Recognition of EthD by a minibinder

A site built from β-strands and proline-containing loops poses two chemical problems at once. Its exposed backbone groups need hydrogen-bond partners in place of water, while its nonpolar side chains need a cover of matching shape. The target here is the ethyl tert-butyl ether degradation protein EthD, from the Terrabacteria group, and the binder has 70 residues.

Target sequence: MYRLTVLYPPPVDPDHFRTYYEEKHLPLARRLPNLRAMTYSLAVTGLARESPYFAIWAADFESAEVMQEALDSAVGRQLTADVPNYATGGALILHYPLHND

Starting binder: SEEEEKEGLEYAEEILREYIEKGYLDNLPAPEDNTVSILVKRKKNGNKYRVVFRYNVKEKEAVLISVEKL

Predicted starting complex, target first:
């Protein structure tokens, strides 16, 4: 398994973020090709300290190659271009292999 | 243009400094290839950028790899 993670620092307008994200962005994200799992939270809290992130999203793919194909797809490119429309604090994008054994 | 490329590079450096100062990079996983992207819109002109960088979690240092206007 290979995980793609997006971390969202605080936006200027959290209510706009929530509305746009759930009504516009996430429906598009669910259309990523070969997506094995998708999770998100708009209620990120820190352990013992304030979280630097307002929201988190994660998607699982069979491999890094499958993830890259999804990002290079028409849907993947559209998602990338859409992020700055609601993420006024920016978005950090990470990917890494998962070890479940 | 040269002006657009210079503006993008300057903004990418500004964003990386801001992210380090705000602690947004302090708790990142340290992936083996340690390449990270930021998607951001510059408020001043509305331009959207993908900033690609390497981040050293131990040294708290970012090295810009590229900046792309979306």
């Amino acid at each position: 398994m290979y995980r793609l993670t997006v971390l969202y620092p605080p936006p200027v307008d959290p209510d706009h973020f929530r509305t746009y994200y759930e009504e516009k962005h996430l429906p598009l994200a669910r259309r990523l090709p070969n997506l094995r799992a998708m999770t998100y939270s708009l209620a990120v809290t820190g352990l013992a300290r304030e979280s630097p992130y307002f929201a988190i999203w994660a998607a699982d793919f069979e491999s890094a190659e499958v993830m890259q194909e999804a990002l290079d797809s028409a849907v993947g490119r559209q998602l990338t271009a859409d992020v700055p429309n609601y993420a006024t604090g920016g978005a950090l994008i990470l990917h890494y292999p998962l070890h479940n054994d | 243009s040269e002006e657009e490329e210079k503006e993008g590079l300057e903004y990418a450096e500004e964003i990386l400094r801001e992210y380090i100062e705000k602690g947004y990079l302090d708790n990142l996983p340290a992936p083996e290839d340690n390449t990270v992207s930021i998607l951001v819109k510059r408020k001043k002109n509305g331009n959207k950028y993908r900033v690609v960088f390497r981040y050293n979690v131990k040294e708290k240092e970012a090295v810009l790899i590229s900046v792309e206007k979306l």

All structures and binding effects described here are predicted by computation, and none is measured.

Initially, the binder's first strand pairs with a target strand, through backbone hydrogen bonds from S37 and L39 to target I93 and A91. Binder Y19 and Y24 lie against target P9, while several aliphatic side chains cover target L92 and L94. Each candidate is made from the incumbent, the best design so far, and compared with it. Mutations always refer to the binder.

L39I+K48Q comes out far behind the starting design in the prediction. Isoleucine keeps leucine's contacts with target T80, V83 and I93, but glutamine loses lysine's hydrogen bonds to target N85 and the A81 backbone. Binder I38 also leaves target L92. The lost bonds or the branching of isoleucine could be responsible, and neither mutation is kept.

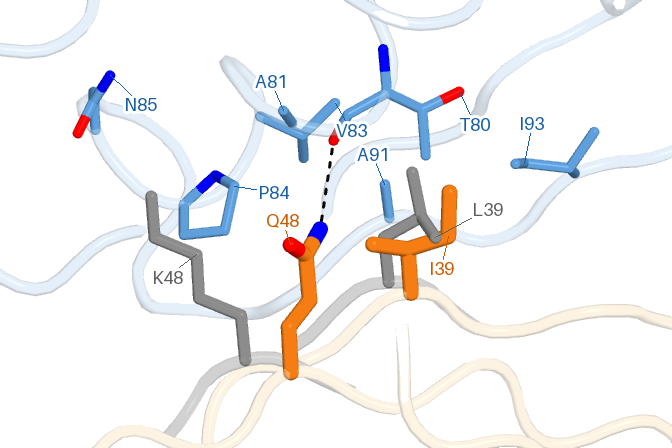
L39I+K48Q is shown with old side chains in gray, new ones in orange and target residues, including A81, V83, N85 and I93, in blue. Here and below, any dashes link polar atoms that lie close in one sampled model; the discussion ignores those that don't recur across predictions.

N27D is predicted to be harmless, with no real gain. In a binder loop, an asparagine that grazes target P52 becomes an aspartate that forms a salt bridge with target R49. The attraction may only repay the cost of stripping water from the charges, and the incumbent stays.

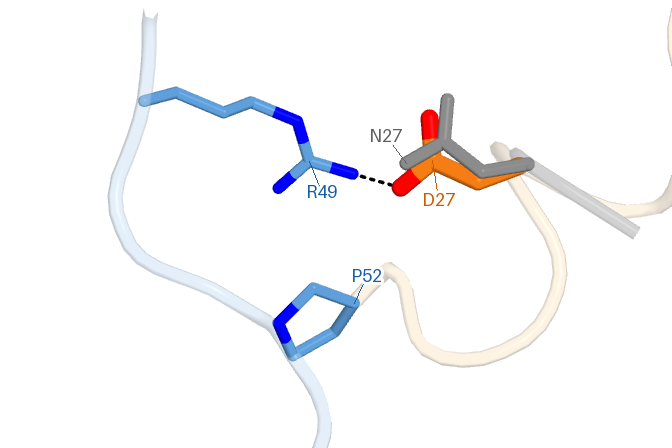
N27D is shown with target R49 and P52.

L39M is predicted to be very harmful. Leucine sits against target T80, V83 and I93, whereas the methionine candidate cannot be placed reliably on the target. A longer, more flexible side chain may suit this spot poorly, but there are no dependable new contacts to examine.

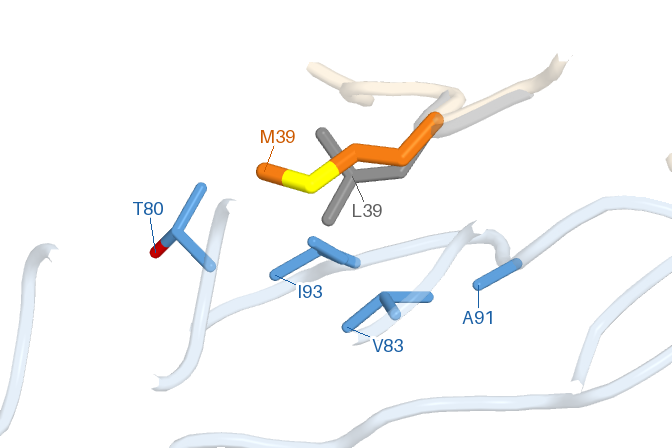
L39M is shown with target T80, V83, A91 and I93.

E32T+K41E comes out ahead in the prediction and becomes the incumbent. Binder E32 has no lasting contact, but T32 rests against target H95 and hydrogen-bonds to its backbone and to target Y2. Binder E41 settles against target P84, which lysine only brushes. Nearby packing shifts, with binder L28 and V36 gaining target L92 and binder P31 gaining target L94. Threonine's short reach and hydroxyl plausibly anchor the loop, although the mutations cannot be credited separately.

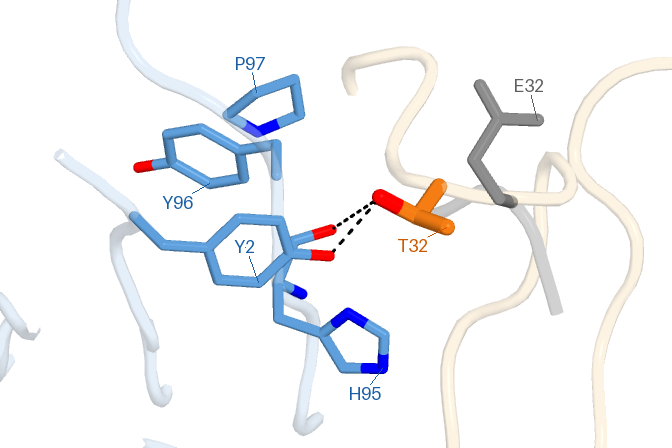
E32T is shown with target Y2, H95, Y96 and P97, the old binder laid onto the new pose.

K22Y+R50M falls behind this incumbent in the prediction. Position 22 makes no regular contact with either side chain. M50 gains target I93, but binder Y24, L28 and P29 lose their packing on target P52, L92 and L94, respectively. These losses may outweigh the packing gained here and elsewhere.

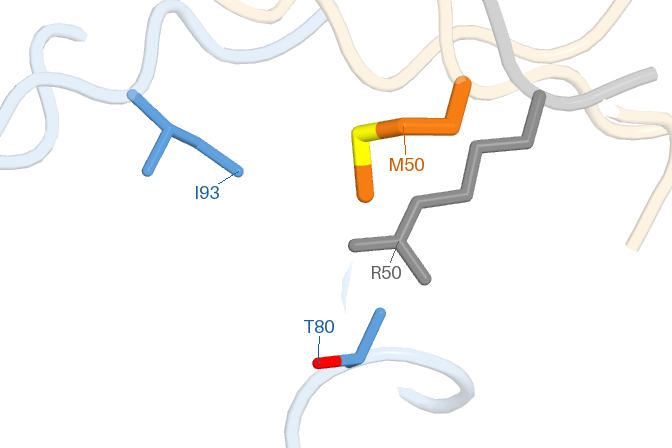
R50M is shown with target T80 and I93, the old binder superposed on the new pose.

For L28P, the predicted effect is severely harmful. Leucine covers target L92, while the proline candidate has no trustworthy bound arrangement. Proline has less reach and restricts the backbone, so it may both remove packing and distort the binder loop.

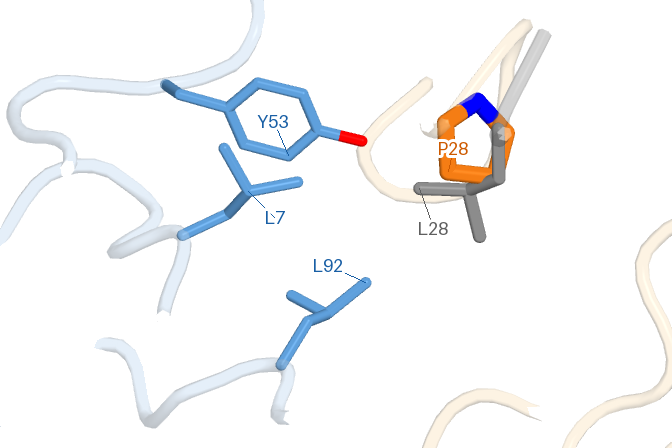
L28P is shown with target L7, Y53 and L92.

K22A+L25F is predicted to be harmful. A22 only skims target P52. F25 lies against target L92, which L25 hardly reaches, and binder Y24 joins it there, but binder L28 loses that contact. The larger ring may displace a useful neighbor, though the alanine could also contribute.

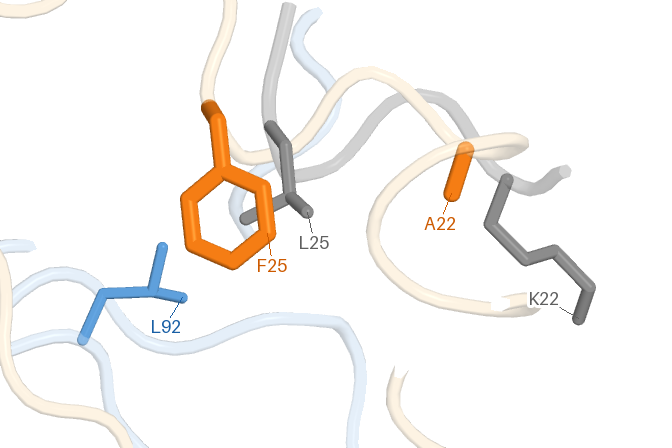
K22A+L25F is shown with target L92.

Y19F+R50M comes out behind in the prediction. Phenylalanine preserves the ring's contacts with target P9 and L92, but lacks the hydroxyl that bonds to the target G89 backbone. M50 now meets target P84, and binder V40 leaves target G90. The missing hydrogen bond is a plausible cost, yet both candidates carrying R50M lose ground, so Y19F cannot take sole blame.

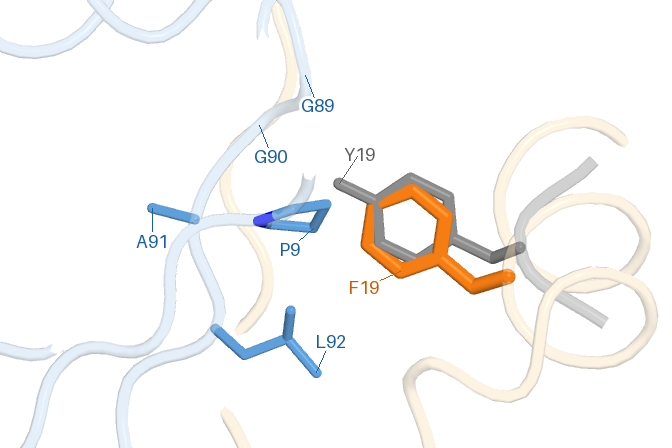
Y19F is shown with target P9, G89 and L92.

With T32Y, the prediction puts the candidate far behind. Tyrosine keeps the backbone pairing with target H95 and reaches target P97, but gives up threonine's other contacts with H95 and its hydrogen bond to target Y2. A hydroxyl at the end of a long ring apparently cannot replace one close to the backbone.

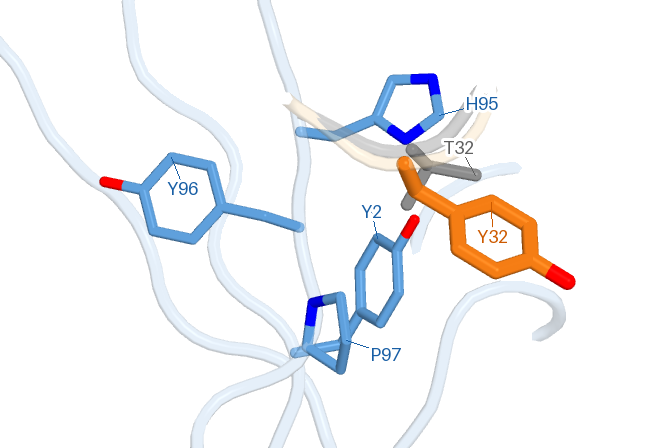
T32Y is shown with target Y2, H95, Y96 and P97.

T32L is predicted to be strongly harmful. Leucine retains none of threonine's contacts with target Y2 and H95, and neighboring binder P31 leaves target L94. Together with the glutamate and tyrosine versions, this suggests a need for a small polar side chain.

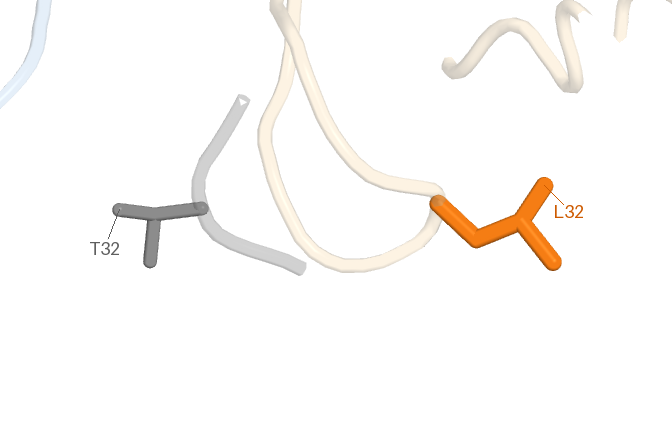
T32L is shown with the old binder laid onto the new pose and no target residue close enough to draw.

S37D draws level with the incumbent in the prediction and is not adopted. Both residues hydrogen-bond to target I93 through the backbone, which probably explains why the added charge matters little.

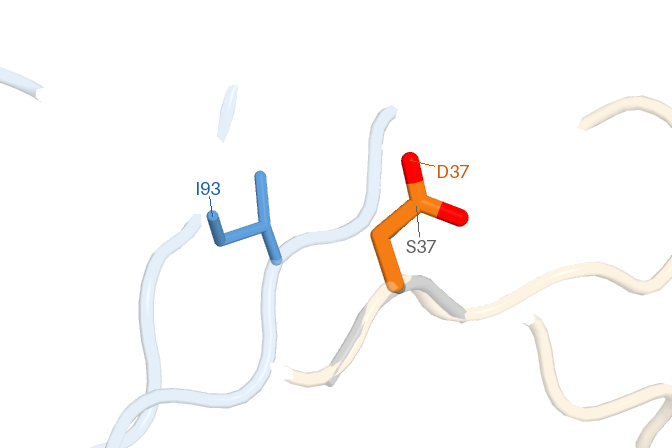
S37D is shown with target I93.

I65E is predicted to be harmless but brings no advantage. Neither side chain at this position in the binder's third strand engages the target, consistent with the unchanged outcome, and isoleucine stays.

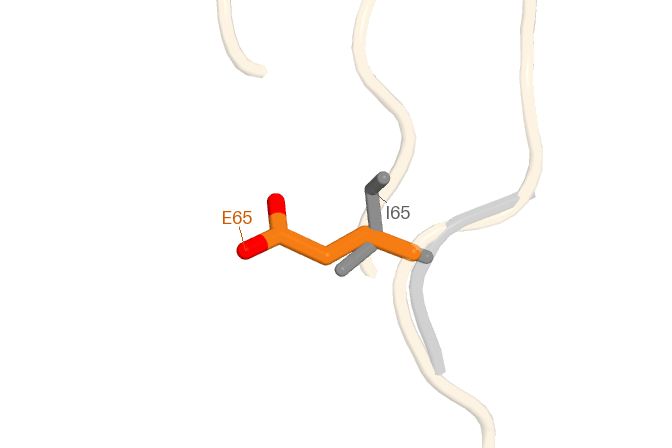
I65E is shown with no target residue near enough to draw.

R42E lands far behind in the prediction. Neither residue has a persistent target contact, so the contacts do not explain the loss. Reversing a charge on the pairing strand might disturb the binder's fold or its longer-range electrostatics.

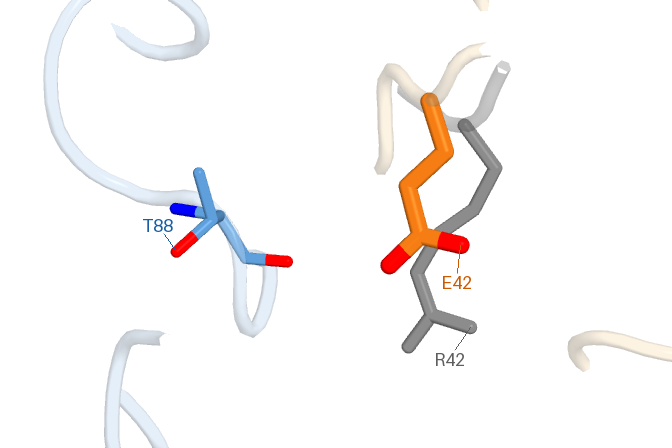
R42E is shown with target T88.

E13K is predicted to be helpful and joins E32T+K41E in the incumbent. This position in the binder's first helix makes no regular target contact before or after. A better charge balance is possible, but the contacts offer no explanation.

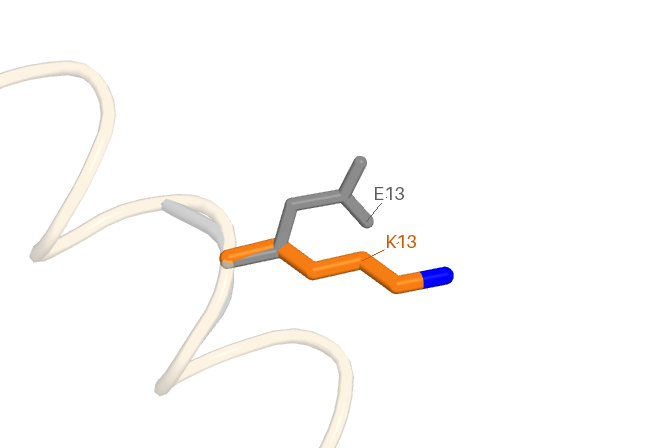
E13K is shown with no target residue in drawing range.

S37L leaves the prediction essentially unchanged and is not kept. The backbone bond to target I93 persists with leucine, as with serine and aspartate, suggesting that this position contributes mainly through its backbone.

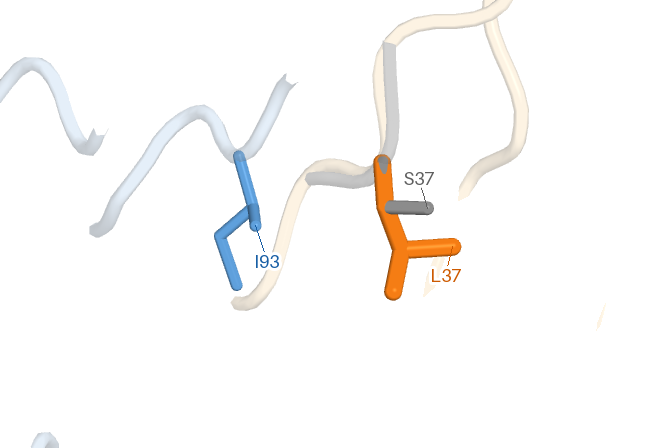
S37L is shown with target I93.

G23N+S37N is predicted to be very harmful. Residue 23 still grazes target P52 and residue 37 still pairs with target I93, so the contacts reveal no cause. Since position 37 accepts aspartate and leucine, suspicion falls on G23N: glycine allows loop conformations that strain other residues. Neither mutation is tested alone, however.

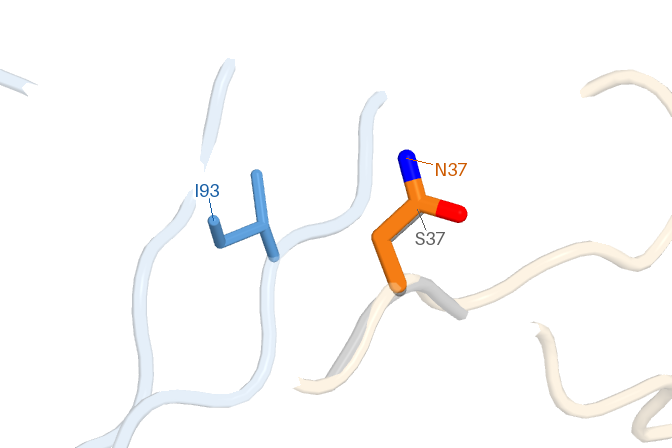
S37N is shown with target I93.

Y11L comes out ahead in the prediction and is carried forward. Neither tyrosine nor leucine at this first-helix position holds a contact with the target. Leucine's preference for helices might steady the binder, but the contacts leave the gain unexplained.

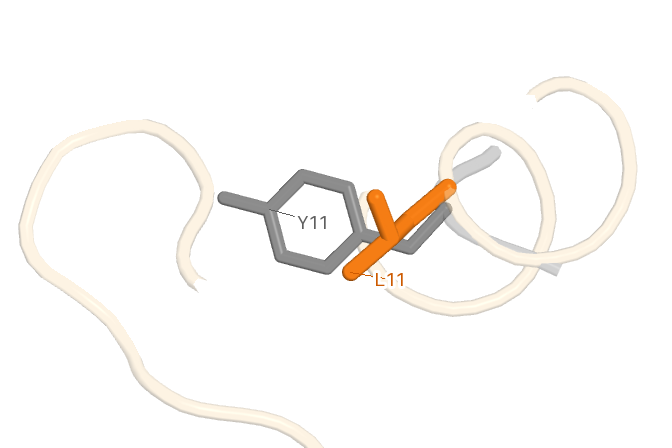
Y11L is shown with no target residue close enough to draw.

The best design overall carries Y11L+E13K+E32T+K41E. It is far ahead of the start in the prediction, with a confidently modelled interface.

Final binder: SEEEEKEGLELAKEILREYIEKGYLDNLPAPTDNTVSILVERKKNGNKYRVVFRYNVKEKEAVLISVEKL

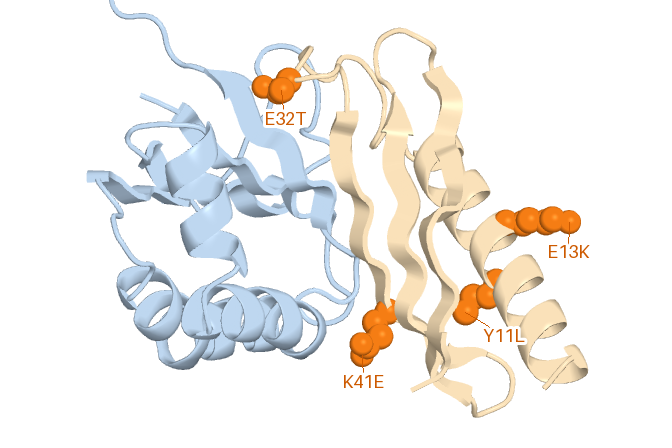
The final complex is shown with the target in pale blue, the binder in pale orange and side chains that differ from the start as orange spheres.

Against EthD, the predictions favor a paired strand flanked by nonpolar packing and well-placed hydrogen bonds. The backbones of binder positions 37 and 39 pair with target I93 and A91. Position 37 accepts serine, aspartate or leucine, whereas position 39, beside target V83, does best with leucine. Binder Y19 and Y24 cover target P9, with Y19 also bonding to the target G89 backbone. Aliphatic binder residues L28, V36 and I38 surround target L92, and binder P29 and P31 cover target L94. Position 32 favors a small, hydroxyl-bearing threonine facing target Y2 and H95, and binder E41 rests on target P84.

Away from direct contact, the predictions favor leucine at binder position 11, lysine at 13 and arginine at 42. They disfavor methionine at 39, proline at 28, bulky side chains at 32 and glutamate at 42. Less certainly, because the evidence comes from paired mutations, they also argue against replacing binder Y19, G23, L25, K48 or R50.